Side-chain changes in a minibinder against a putative PIN family toxin

The target is a putative PIN family toxin of a toxin-antitoxin system from Bacteroidota.

Target sequence: MSNAYVLDTNTVISALFWPDSLPAKACHKAQTGKPVISQAIVEEWRRVIHRPKFDKLMPLDQRSDRLETFIDQCTLITVNQVIRVCRDPKDDMFLSLAKEANATLIVSGDKDLLTLHPFDGIPIITARVFLDMR

Starting binder sequence: NNAGKSLLDRFADLYEFMLDYAEELGIGKDDKAVQRDLKKEMLKIVWEYWDNGDFDEDEVKERLKKAVKRVAKKHQ

The predicted pose of the binder on its target:
């Protein structure tokens, strides 16, 4: 069984904008295992990538192509039970996915998620910690 | 309100702030070489705060202003 990794929105979307960045390196490491996604997460990432505020960073067609390429390299997991523990309900979908997929870990820089570490035995760690692991 | 504003949204706003400051200084914000250098400077500054969302935005803005001035000197 390959390791199953959950990556939060900021990690993935930032990686698309800044390919030499810390989050980009974390996404690349996750791709040596099995990055997992859910339908809810895909829809959230598509909404985020379409925000007009990002037009000055990268044209929509380019950033959408990068997102869809990354999604195609992920494993889609059907989430049957929605967990509600976070202040921001959008963070709950990463916990729900991680539990459903028996994820090895969650990569996030979001303090609201990080303070839940470990969640039901699933580590929640920063990109820097993830990259330093063997 | 901004309580739900993501780290990504905050970083995008800081990039826009940097571009606005460059325009105030009259450097070529539409110049591709200037834009490339401004993005590089933002990347250097932002990654110090990537794993910590508690950063002081006023402190970051002052560092970005200094970075714009460095880019302006380079392109004189």
């Amino acid at each position: 069984m390959s390791n199953a990794y959950v990556l939060d929105t900021n990690t993935v979307i930032s990686a698309l904008f800044w390919p030499d960045s810390l989050p980009a390196k974390a996404c690349h490491k996750a791709q040596t295992g099995k990055p997992v996604i859910s339908q809810a997460i895909v829809e959230e990432w598509r909404r985020v990538i379409h925000r007009p505020k990002f037009d000055k960073l990268m044209p929509l067609d380019q950033r959408s192509d990068r997102l869809e390429t990354f999604i195609d390299q992920c494993t889609l997991i059907t989430v049957n039970q929605v967990i509600r523990v976070c202040r921001d309900p959008k963070d709950d979908m990463f916990l729900s996915l991680a539990k459903e997929a028996n994820a090895t870990l969650i990569v996030s820089g979001d303090k609201d998620l990080l303070t839940l570490h470990p969640f039901d035995g699933i580590p929640i760690i920063t990109a820097r910690v993830f990259l330093d692991m063997r | 309100n901004n309580a739900g504003k993501s780290l990504l949204d905050r970083f995008a706003d800081l990039y826009e702030f940097m571009l606005d400051y460059a325009e105030e200084l009259g450097i070529g914000k539409d110049d591709k070489a200037v834009q490339r250098d401004l993005k590089k400077e933002m990347l250097k500054i932002v990654w110090e705060y990537w794993d910590n969302g508690d950063f002081d935005e006023d402190e970051v803005k002052e560092r970005l202003k200094k970075a714009v001035k460095r880019v302006a000197k380079k392109h004189q």

All structures and effects described here come from computational prediction, not from measurement.

Variant 1. The binder mutation W47D has a large positive predicted effect. Tryptophan rests against target S21; aspartate keeps that contact and adds a hydrogen bond to the backbone of target L22. A small hydrogen-bond acceptor probably suits this polar spot better than a bulky ring. This variant becomes the parent, the design on which further mutations are made and judged.

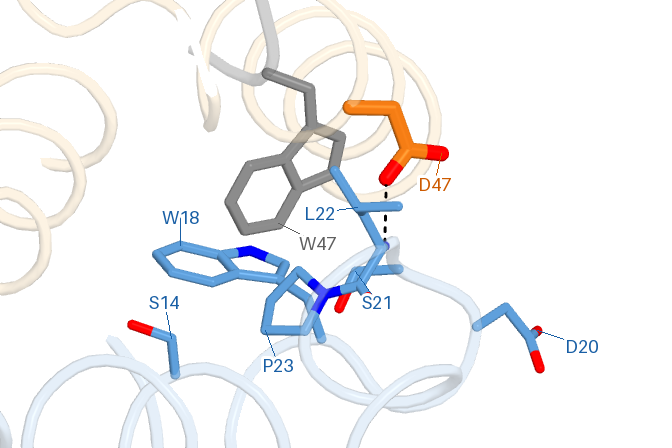
W47D beside target S21 and L22, with the old side chain gray, the new one orange and target residues blue. Only one of the repeated predictions is pictured each time, with dashes for its possible hydrogen bonds; the text follows the consensus of the predictions, so the two can differ.

Variant 2. For Y15I+W50L+D51H, the predicted effect is strongly negative. In the parent, Y15 touches target L57, W50 spans target N10, T11, S14, L22 and P23, and D51 hydrogen-bonds to the backbone of target R128. The variant cannot be placed reliably on the target, so its contacts are unknown.

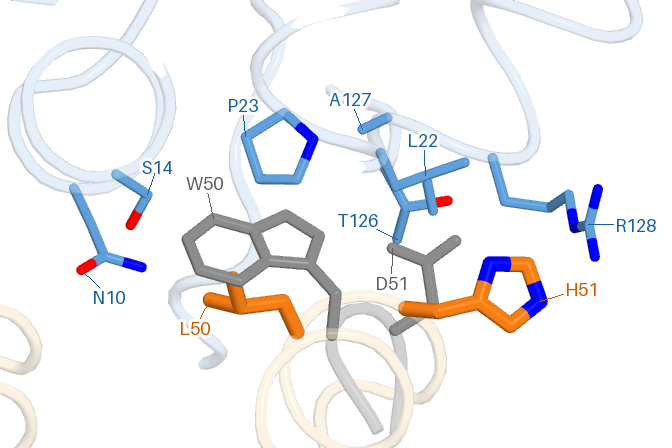
W50L+D51H near target S14, L22, P23 and R128.

Variant 3. L8R+D9H gives a large negative predicted effect. Arginine brings a charge into leucine's nonpolar site at target I13 and F54, close to the positive target R51. Histidine still reaches target R51 and K53 but lacks aspartate's salt bridges. Either mismatch could contribute.

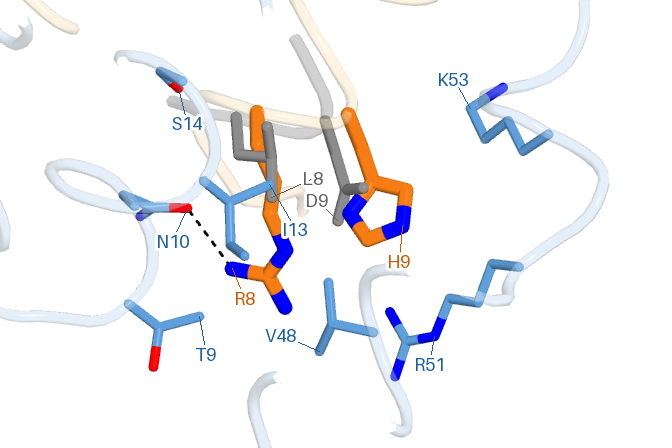
L8R+D9H with target N10, I13, R51 and K53.

Variant 4. With A12V, the predicted effect is negative. Valine keeps alanine's contacts with target F54 and L57 and adds target K53, so lost contacts are not the explanation. Space may be tight here, and a beta-branched residue is also less suited to a helix.

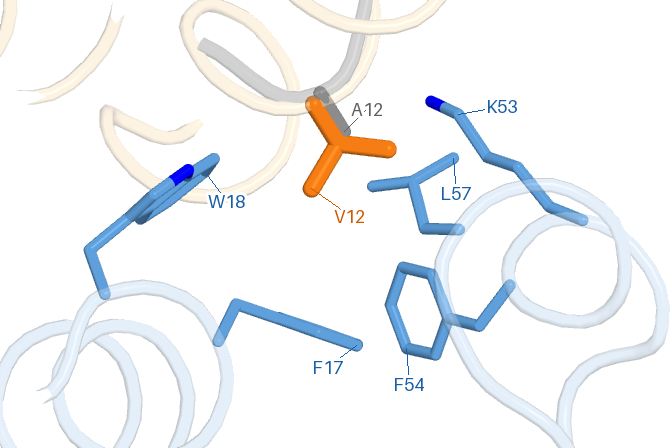
A12V facing target K53, F54 and L57.

Variant 5. The predicted effect of A12F+Y15L is strongly negative. Phenylalanine extends to target F17 and W18, while binder L8 loses target F17. Leucine only grazes target L57, against which tyrosine was packed. Crowding at one position and a gap at the other are both plausible.

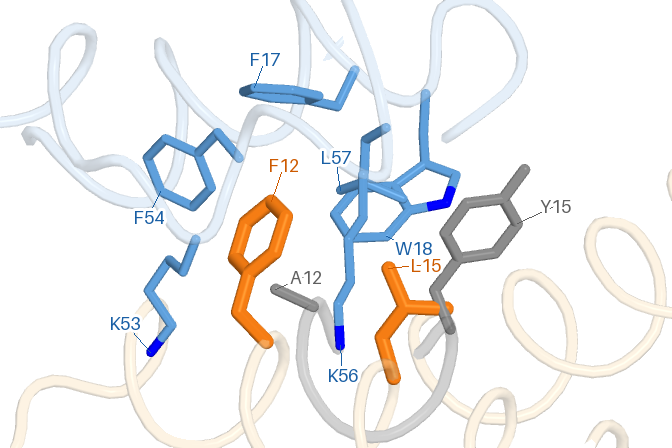
A12F+Y15L among target F17, W18, F54 and L57.

Variant 6. L8F has a negative predicted effect. The ring keeps leucine's partners and adds target S14 and W18, but binder A12 leaves target L57 and binder D51 loses its hydrogen bond to target R128. The extra bulk may shift the binder at the expense of other contacts.

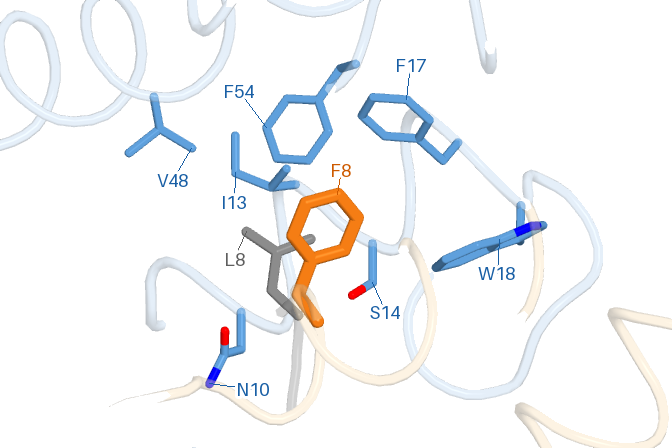
L8F beside target I13, S14, F17 and W18.

Variant 7. For E16I+M42F+G53E, the predicted effect is positive. Binder I16 trades a salt bridge with target K56 for broader packing along target K53, K56 and L57; lysine's hydrocarbon stem can suit a nonpolar partner. Binder F42 replaces methionine against target W18, and binder E53 reaches target K111, where glycine had no stable contact. Their contributions are not separated, and all three pass into the new parent.

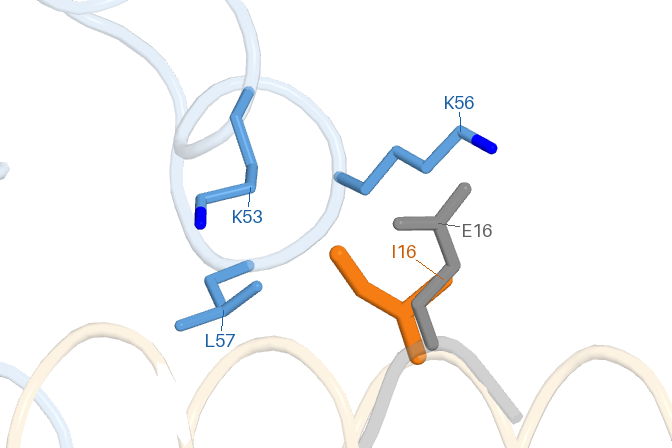
E16I alongside target K53, K56 and L57.

Variant 8. F11L+A12Y+D51N is negative in its predicted effect. Binder position 11 loses target W18, and asparagine gives up aspartate's salt bridge to target R128, though it hydrogen-bonds to target T126. Tyrosine bonds to the backbone of target K53, but binder D13 loses its salt bridge to that lysine, again suggesting that bulk at position 12 disturbs its neighbors.

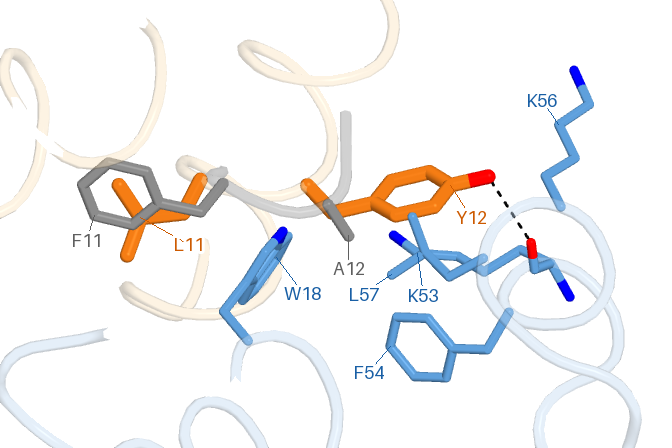
F11L+A12Y near target W18, K53, F54 and L57.

Variant 9. D9K+D13P+D20A produces a large negative predicted effect. No dependable complex emerges. In the parent, D9 pairs with target R51 and K53, and D13 with target K53, while binder D20 hardly reaches target K56. Charge reversal and a proline within the first helix are the likelier causes.

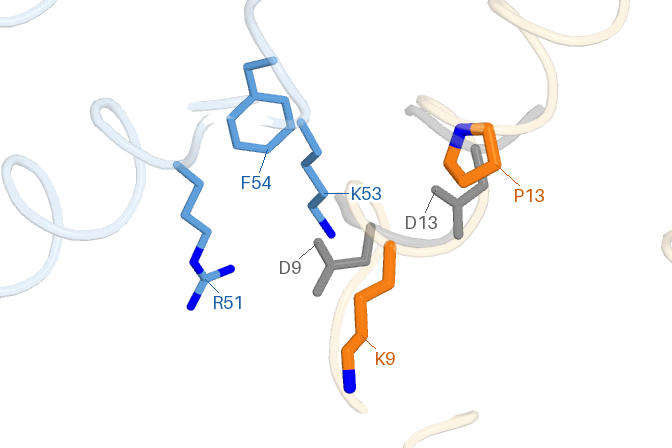
D9K+D13P opposite target R51, K53 and F54.

Variant 10. With I16E+F42M+W50Q, the predicted effect is negative. Glutamine hydrogen-bonds to target N10 and touches target P23, but gives up tryptophan's contacts with target S14 and L22. The other two mutations undo part of variant 7, so the loss cannot be assigned to position 50 alone.

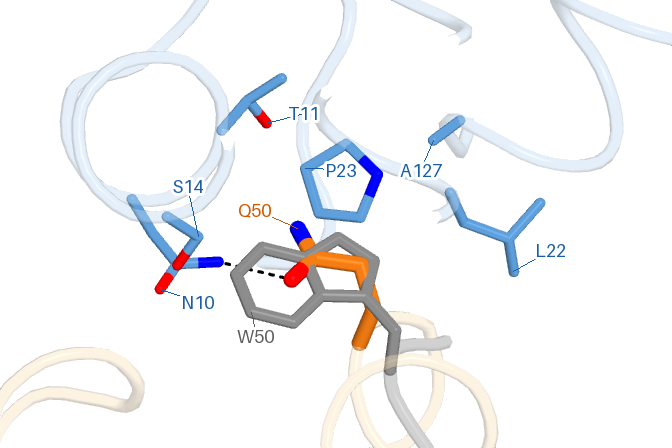
W50Q with target N10, S14, L22 and P23.

Variant 11. The predicted effect of D51W+E53Y is negative. Tryptophan lies against target L22, A127 and R128, and tyrosine against target G109, K111 and L114. However, the salt bridge to target R128 disappears, as does the hydrogen bond from binder D47 to target L22. The added packing apparently does not repay these polar losses.

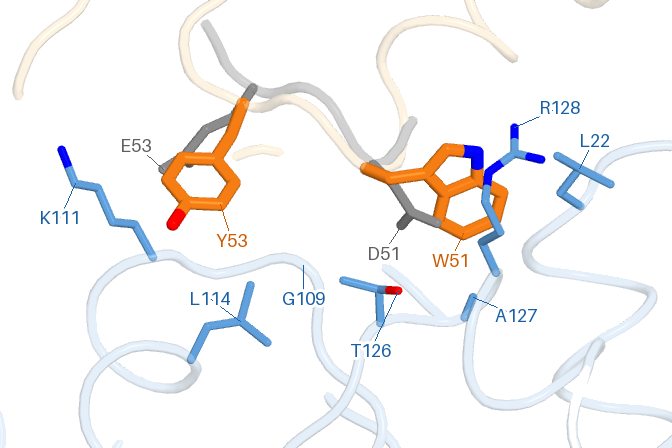
D51W+E53Y near target L22, K111, L114 and R128.

Variant 12. A12F+W50V has a strongly negative predicted effect. Valine retains target L22 and P23 but loses target N10 and S14. Phenylalanine adds contact with target K53, while binder D13 loses its salt bridge and binder I16 loses target L57, as in variant 8. Both ends of the interface may suffer.

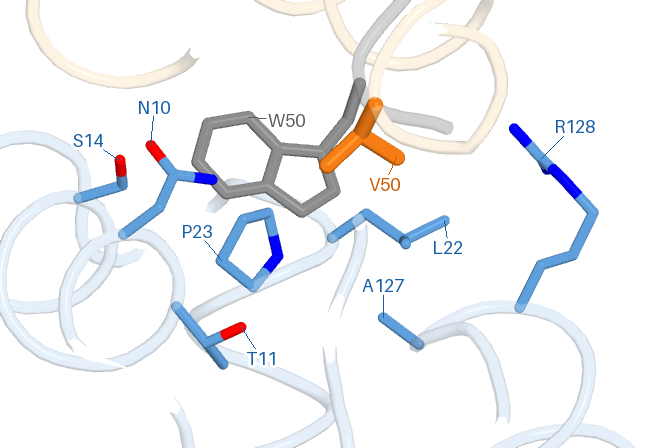
W50V beside target N10, S14, L22 and P23.

Variant 13. For L8Y+L43I, the predicted effect is positive. Tyrosine exchanges leucine's contacts with target S14 and F17 for target T9 and V48, and the backbones of binder L7 and Y8 hydrogen-bond to target N10. Isoleucine keeps the same partners, target W18, D20 and S21. The gain may come from tyrosine, which sits differently from phenylalanine in variant 6, but neither mutation is tested alone. Both enter the new parent.

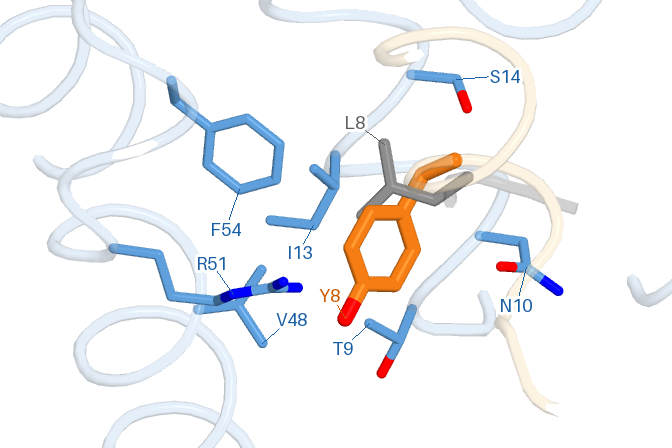
L8Y among target T9, N10, I13, V48 and F54.

Variant 14. V46A+E53K+D54H gives a negative predicted effect. Alanine loses valine's packing against target W18 and P23, and histidine loses aspartate's salt bridge to target K111. The binder's new lysine pairs with target D110, which seems insufficient compensation.

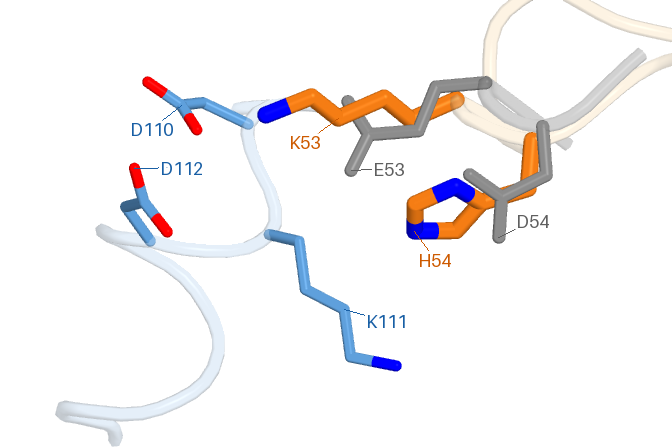
E53K+D54H near target D110, K111 and D112.

Variant 15. The predicted effect of I43T is roughly neutral, and the parent is retained. Threonine keeps target D20 and S21 but lets go of target W18. This partly polar site seems not to need a large hydrophobic side chain.

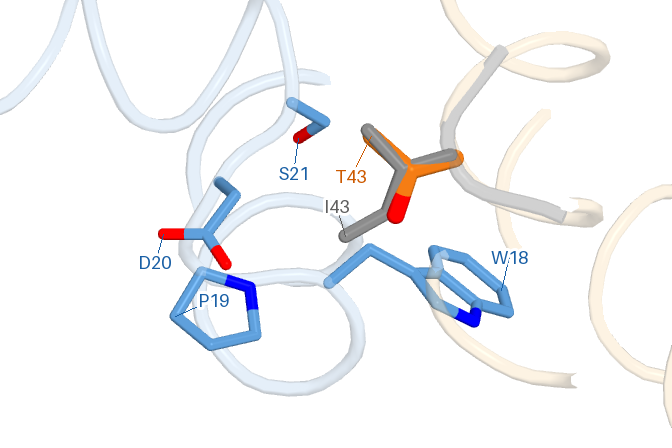
I43T beside target W18, D20 and S21.

Variant 16. With Y8I+F42Y, the predicted effect is negligible, so the parent stays. Isoleucine keeps the backbone hydrogen bond to target N10 and contact with target I13, while trading target T9, V48 and F54 for target S14 and W18. Binder Y42 meets target W18 as phenylalanine did. Unless the mutations offset each other, position 8 does not require a ring.

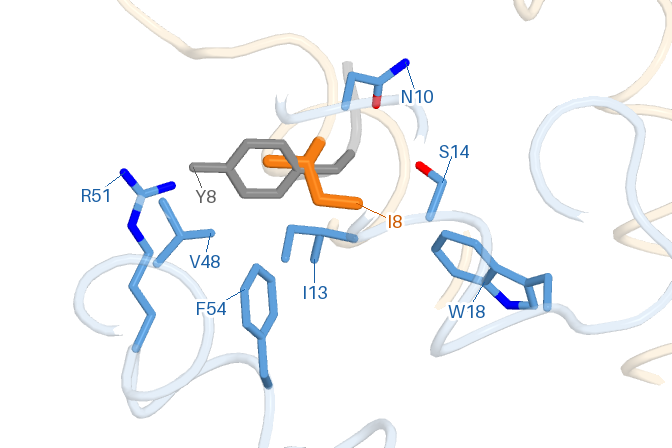
Y8I with target N10, I13, S14 and W18.

Variant 17. Y8Q+D9K+I16Y has a large negative predicted effect. Of tyrosine's packing partners, glutamine keeps only target I13. Lysine removes the salt bridges to target R51 and K53 and sets a like charge beside the arginine. Binder Y16 gains hydrogen bonds to the backbone of target K53 and L57, but the losses at positions 8 and 9 probably dominate.

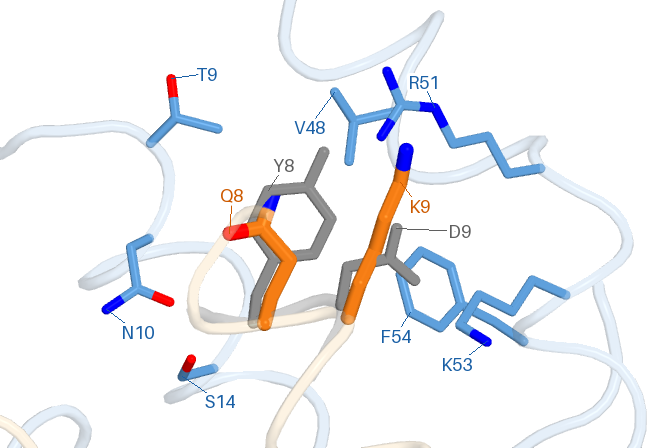
Y8Q+D9K near target N10, R51, K53 and F54.

The best design overall is variant 13, which carries L8Y+E16I+M42F+L43I+W47D+G53E. Relative to the start, the predicted effect is strongly positive, and the interface is modelled with confidence.

Final binder sequence: NNAGKSLYDRFADLYIFMLDYAEELGIGKDDKAVQRDLKKEFIKIVDEYWDNEDFDEDEVKERLKKAVKRVAKKHQ

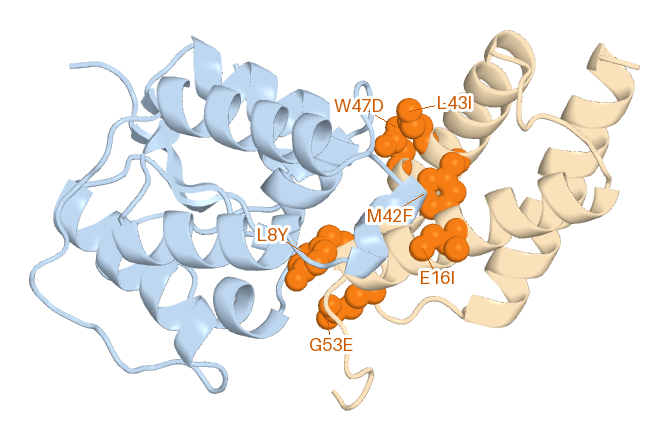
The final complex, with the target pale blue, the binder pale orange and side chains that differ from the start as orange spheres.

On the binder's first helix, the predictions favor tyrosine or an aliphatic residue at position 8 against target I13, and aspartates at 9 and 13 facing the positive patch of target R51 and K53. They favor a small alanine at 12, surrounded by binder F11, Y15 and I16, which together cover target W18, K56 and L57.

On the second helix, the clearest preference is aspartate at 47, bonded to the backbone of target L22. The favored designs also keep tryptophan at 50 across target N10, S14, L22 and P23, with an aromatic residue at 42 and valine at 46 near target W18. Position 43 accepts isoleucine or threonine. In the following loop, acidic residues at 51, 53 and 54 face target R128 and K111.

The predictions argue against enlarging position 12 or placing phenylalanine at 8. On the less direct evidence of combined mutations, they also disfavor positive charge at 8 or 9, proline in the first helix, a smaller residue at 50, and giving up the loop's salt bridges.